A binder at this site had to cover a greasy patch with a charged rim. The target, a LexA repressor DNA-binding domain-containing protein from Bacillus sp. FJAT-26390, presented leucine, isoleucine and valine side chains among aspartates, glutamates and lysine. Burying the nonpolar groups is generally favorable, but burying a charge without a partner is costly. All structures and binding effects described here were computed, and none was measured.

Target sequence: MDVIKRQDQILDFITSFISSNQHPPTVQQITDAVGLQSKSTTHGHLVRLKEKGILDWDYGDARTLRLVEDQVSE

Starting binder, a 72-residue minibinder: QAAESPLERAARYRRILERNAEKFFGYIERERRRAAERGASPEALREIDEEEAMYRRFRRRVERLIEREEAS

This is the structural model for those sequences.
């Protein structure tokens, strides 16, 4: 499956997950849902999406994955 | 008091989507400029177009999410 189609699948899952749960999924949940073999592979895709300005997260913790600048402040 | 209303959530997503669009279209325009400077192959140009198409599909998904929140 090509890289762009894989990234599209990841974004579709993230969007659907946030819609249903009102918080982002973990990297493991993404990995399982899109059928990637490892969190490392999934993280590589997430980094590319971050470079494009589509996703963001707190430094050093991909588990805080979010749509760009969607952190809740309270 | 972590709870956010659907309208508040929709407004936040709209602001995110605006920031996201600014960053992405900045990125894609830089990719197109670099491709033009290096005389990129038709395959490389098609990949850039596919990236933009992927982004626009993602954008439509987020827009639908926003609309659902506004309707709740």
């Amino acid at each position: 499956m090509d890289v762009i189609k894989r990234q599209d699948q990841i974004l579709d899952f993230i969007t659907s997950f946030i819609s249903s749960n009102q918080h982002p999924p973990t990297v493991q949940q993404i990995t399982d849902a899109v059928g990637l073999q490892s969190k490392s592979t999934t993280h590589g895709h997430l980094v590319r999406l971050k470079e494009k300005g589509i996703l963001d997260w707190d430094y050093g913790d991909a588990r805080t994955l979010r749509l760009v600048e969607d952190q809740v402040s309270e | 008091q972590a709870a956010e209303s659907p309208l508040e959530r929709a407004a936040r997503y709209r602001r995110i989507l605006e920031r996201n669009a600014e960053k992405f279209f900045g990125y894609i325009e830089r990719e197109r400029r670099r491709a033009a400077e290096r005389g990129a192959s038709p395959e490389a140009l098609r990949e850039i177009d596919e990236e933009e198409a992927m982004y626009r599909r993602f954008r439509r998904r987020v827009e639908r999410l926003i609309e659902r929140e506004e309707a709740s």

The binder met the target with two helices. Each candidate made one replacement in the running best, initially the starting binder, and was compared with it.

## Candidate 1: Met54→Phe

Met54, in the binder's second helix, lay against the target's Ile4, Gln7 and Asp8. With Phe in its place, predicted affinity fell sharply. No reliable bound arrangement emerged, perhaps because a rigid ring could not fit where the flexible methionine had.

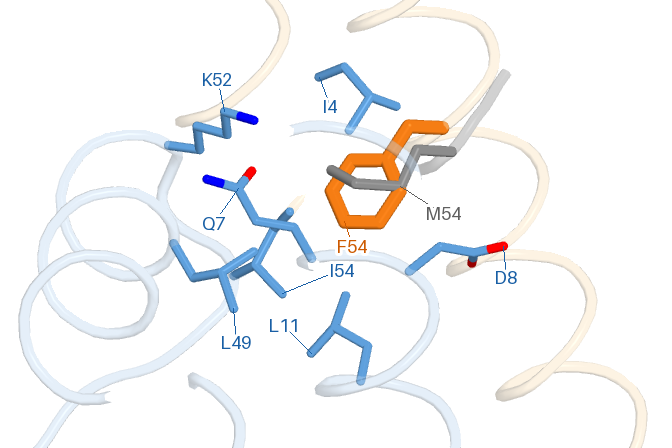
Met54→Phe near target Ile4, Gln7, Asp8 and Leu11, with the old side chain gray, the new one orange and target residues blue. In every panel, a dashed line is a polar contact in that particular model; the text follows the consensus of the predictions, so the two can differ.

## Candidate 2: Tyr55→Leu

The binder's next residue, Tyr55, rested on target Ile54. The Leu version was a poorer predicted binder. Leucine still reached Ile54, and binder Arg15 gained a salt bridge to target Glu69, but the first helix lost contacts with target Gly53, Ile54 and Val68. The larger ring may have helped seat that helix.

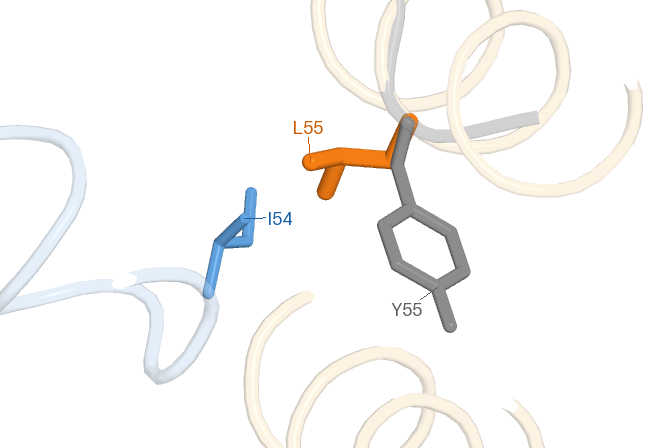
Tyr55→Leu beside target Ile54.

## Candidate 3: Ile16→Leu

In the binder's first helix, Ile16 touched the target loop at Leu67, Val68 and Glu69. Replacing it with Leu was predicted to be harmless, with no clear gain. Its contacts shifted to Val68, Glu69 and Asp70, suggesting that the loop could accommodate either isomer.

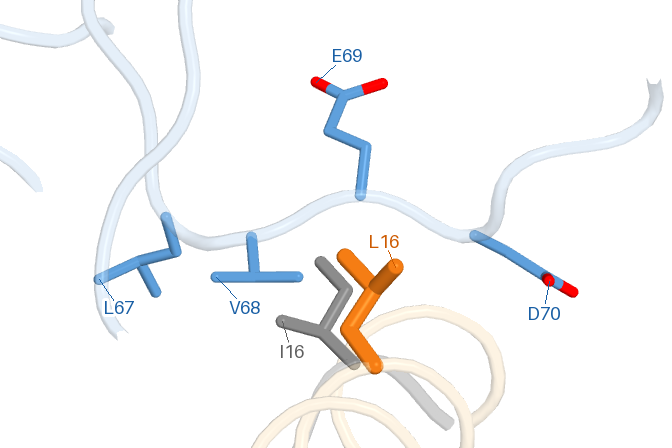
Ile16→Leu along target Leu67, Val68, Glu69 and Asp70.

## Candidate 4: Arg68→Tyr

Arg68, near the end of the second helix, formed a hydrogen bond with target Ser19. Tyr left predicted affinity about the same. It made no lasting target contact, and binder Glu50 came away from target Ile4. The hydrogen bond probably contributed little, as is common where water can compete.

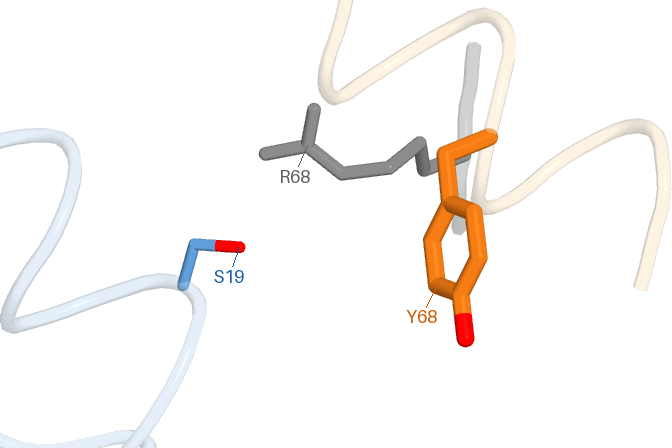
Arg68→Tyr near target Ser19.

## Candidate 5: Glu51→Asp

The binder's Glu51, in the second helix, leaned on target Lys52 and formed a salt bridge with it. Shortening it to Asp left the modelled interface about as good. Both interactions survived, likely because lysine is flexible enough to meet either acid. Binder Arg9 also gained a hydrogen bond to target Gln22, and Leu65 reached target Thr15.

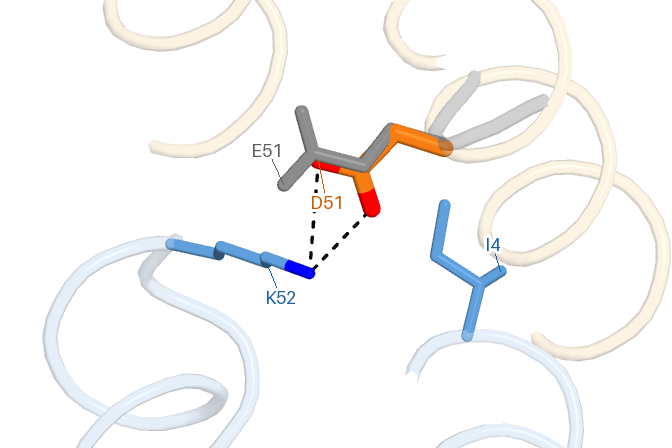
Glu51→Asp with target Ile4 and Lys52.

## Candidate 6: Tyr27→Phe

Tyr27, in the first helix, lay against target Lys52. Removing its hydroxyl was predicted to be neutral. Phe kept that contact, although binder Ile16 and Glu50 lost touch with target Val68 and Ile4, respectively. The ring alone seemed sufficient to cover the lysine's hydrocarbon stem.

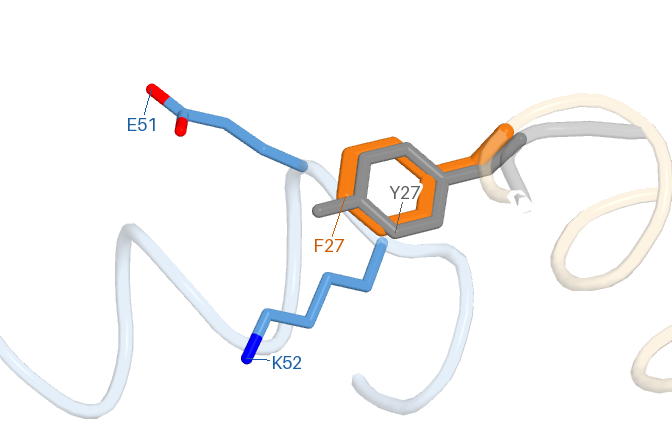
Tyr27→Phe beside target Glu51 and Lys52.

## Candidate 7: Leu65→Met

Leu65, late in the second helix, sat against target Ser19. Met here was predicted to stabilize the complex, and this candidate became the running best. The contact was still with Ser19, so no new partner explained the gain. A longer, more flexible chain may simply have fitted the target helix more closely.

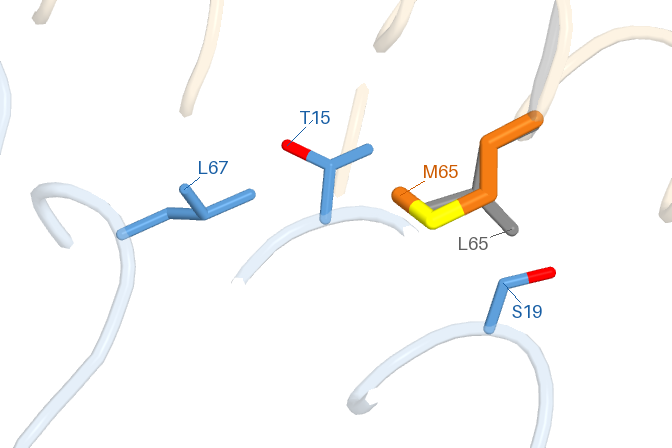
Leu65→Met among target Thr15, Ser19 and Leu67.

## Candidate 8: Tyr27→Met

In the binder now carrying Met65, Tyr27 still rested on target Lys52. When Met replaced it, the modelled interface deteriorated. Methionine touched Lys52 too, but binder Val62 lost contact with target Leu67. Since Phe had been tolerated, a flat aromatic face probably suited this spot better than a flexible chain.

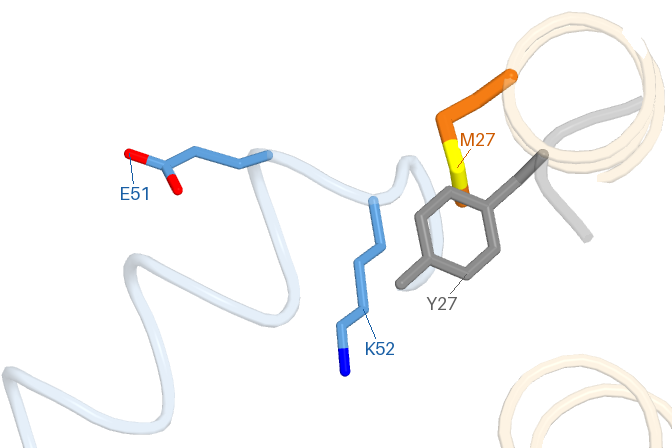
Tyr27→Met beside target Glu51 and Lys52.

## Candidate 9: Glu47→Ala

Glu47, in the second helix, only grazed target Ile4. Trimming it to Ala made no appreciable difference to predicted affinity. Alanine was just as marginal a contact, so the acid had apparently done little for the interface.

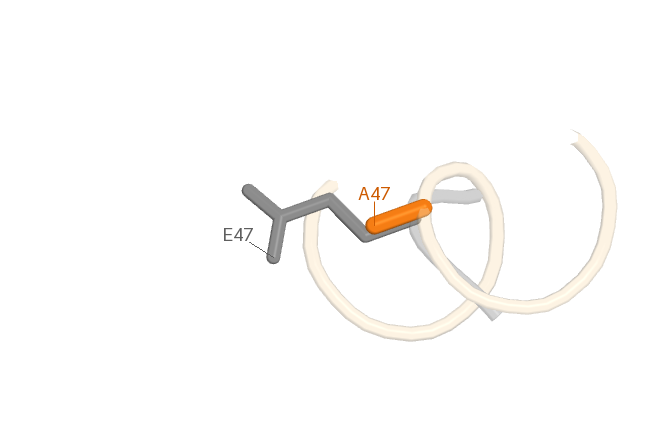
Glu47→Ala, with no target residue close enough to be drawn.

## Candidate 10: Met54→Asn

Binder Met54, still nestled against target Ile4, Gln7 and Asp8, was replaced with Asn. This was predicted to destabilize the complex severely, and no dependable binding geometry was found. With both a bulky ring and a short amide faring badly, the position seemed to need methionine's combination of reach, flexibility and nonpolar surface.

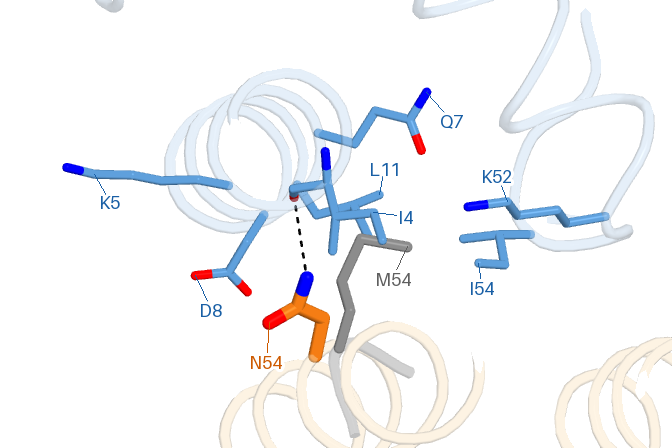
Met54→Asn near target Ile4, Gln7, Asp8 and Leu11.

## Candidate 11: Phe24→Trp

Phe24, in the first helix, was in contact with target Ile54. Enlarging it to Trp was predicted to be harmful. The indole held no consistent target contact, and binder Ile16 and Val62 lost target Val68 and Leu67. Binder Arg15, Tyr55 and Phe58 gained contacts with target Glu69, Lys52 and Thr15, respectively, without compensating. The ring was probably too large to sit as Phe had.

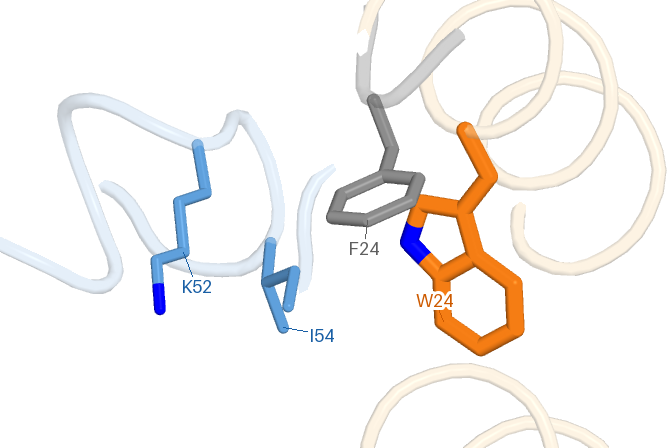
Phe24→Trp near target Lys52 and Ile54.

## Candidate 12: Glu67→Ala

The binder's Glu67, late in the second helix, had no persistent contact with the target. The Ala version was a better predicted binder and became the running best. Alanine made no lasting contact either, but binder Arg19 now lay against target Val68 and Glu69, and Phe58 reached target Thr15, while Val62 left target Leu67. The effect was presumably indirect: alanine favors helices, and removing an acid could ease repulsion from an acidic target surface.

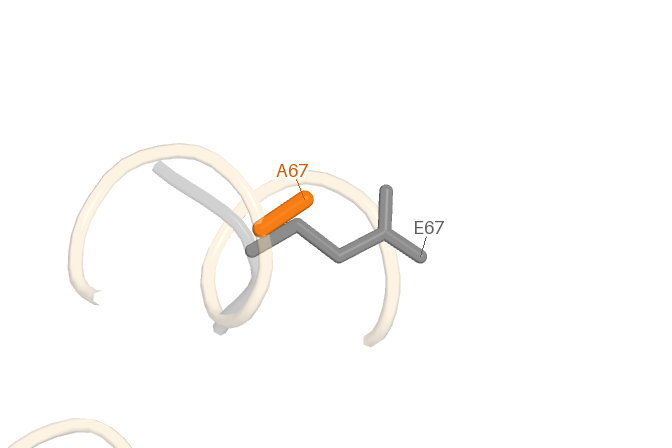
Glu67→Ala, with no target residue near enough to be shown.

## Candidate 13: Phe58→Val

Phe58, midway along the second helix, spanned target Leu11, Thr15, Ile54 and Leu67. Cutting it back to Val gave a far poorer predicted binder. The complex could no longer be modelled with confidence. Valine was probably too short to fill this largely hydrophobic hollow, and its branched shape is also less suited to a helix.

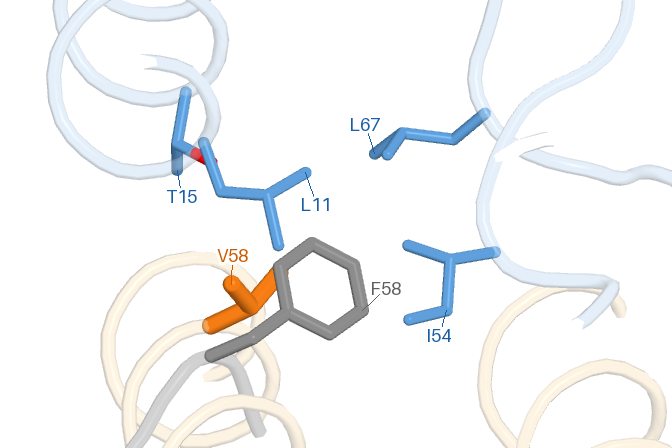
Phe58→Val facing target Leu11, Thr15, Ile54 and Leu67.

## Candidate 14: Asn20→Ser

Asn20, in the first helix, had originally formed a hydrogen bond to the backbone of target Gly53, but by now only brushed Gly53, Ile54 and Val68. With Ser, predicted affinity rose, and this candidate became the running best. Serine only skimmed Gly53 and Val68, while neighboring binder Arg19 gained contact with target Gln71. The smaller side chain may have let the helix settle against the target loop.

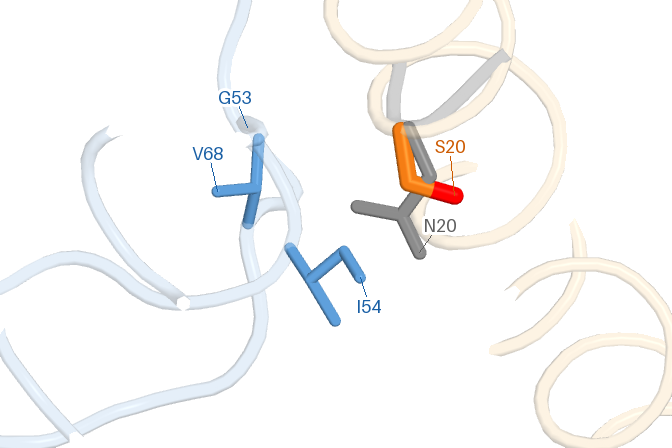
Asn20→Ser near target Gly53, Ile54 and Val68.

## Candidate 15: Arg68→Tyr

With Ser20, Met65 and Ala67 in place, binder Arg68 still formed its hydrogen bond to target Ser19. Replacing it with Tyr was again predicted to be harmless, without benefit. Tyrosine found no stable partner, and a close approach between like charges, binder Glu50 and target Asp2, disappeared. The hydrogen bond thus looked dispensable in both backgrounds.

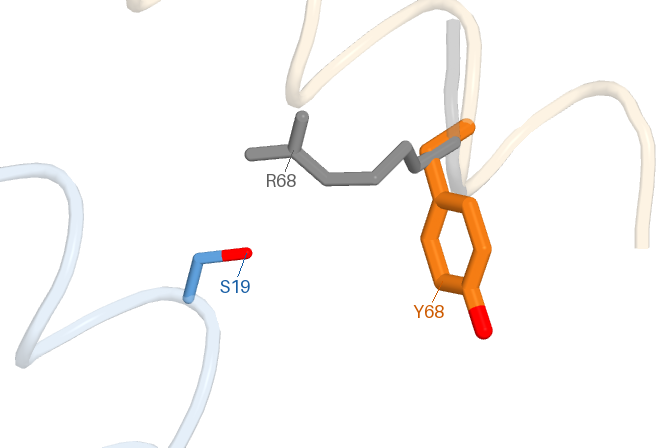
Arg68→Tyr beside target Ser19.

## Candidate 16: Lys23→Phe

Lys23, in the first helix, lay across target Gly53 and Val68. With Phe there, predicted affinity was essentially unchanged. The ring kept both contacts and reached target Gln71, while binder Arg19 lost its own contact with Gln71. One contact may merely have displaced the other.

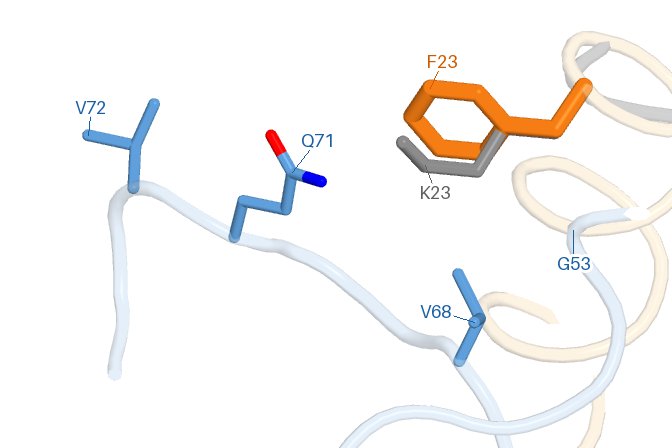
Lys23→Phe among target Gly53, Val68, Gln71 and Val72.

## The final design

The best design overall was candidate 14, which carried Leu65→Met, Glu67→Ala and Asn20→Ser. It was a far better predicted binder than the starting design, and its interface was modelled with confidence.

Final sequence: QAAESPLERAARYRRILERSAEKFFGYIERERRRAAERGASPEALREIDEEEAMYRRFRRRVERMIAREEAS

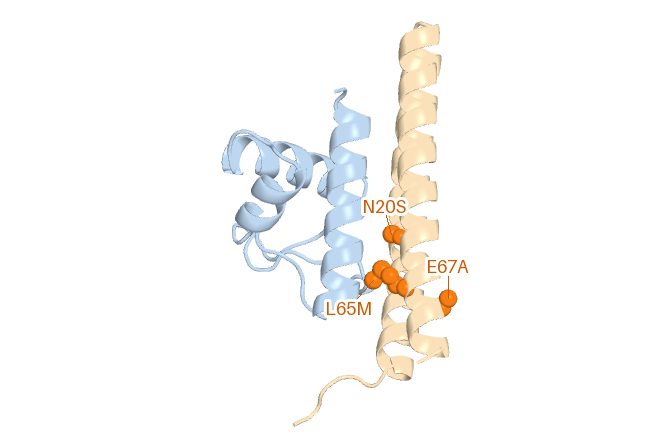
The whole final complex, with the target pale blue, the binder pale orange and the side chains that differ from the start shown as orange spheres.

## What the target wants from a binder

The predictions favored a closely fitted nonpolar core. Binder Phe58 covered target Leu11, Thr15, Ile54 and Leu67, while Met54 lay along target Ile4, Gln7, Asp8 and Leu11. The largest predicted losses came from shrinking the former to Val or making the latter aromatic or polar.

Around that core, the predictions favored aromatic rings of the right size: Phe over Trp at binder position 24 and Tyr over Leu at 55, both against target Ile54, and Tyr or Phe over Met at 27, against target Lys52. They also preferred Met at binder position 65, which finally touched target Thr15, Ile18 and Ser19, the small Ser at 20, and Ala over Glu at 67, away from the interface.

At the rim, the modelled complex paired opposite charges. Binder Arg57 and Arg61 met target Asp8, Arg61 also met Asp12, and Arg12 met target Glu69, although these arginines were never varied. Either acid served at binder position 51, opposite target Lys52, and positions 16, 23, 47 and 68 tolerated the replacements tried. Overall, the predictions favored exploring the periphery while avoiding changes to the size or polarity of the core side chains.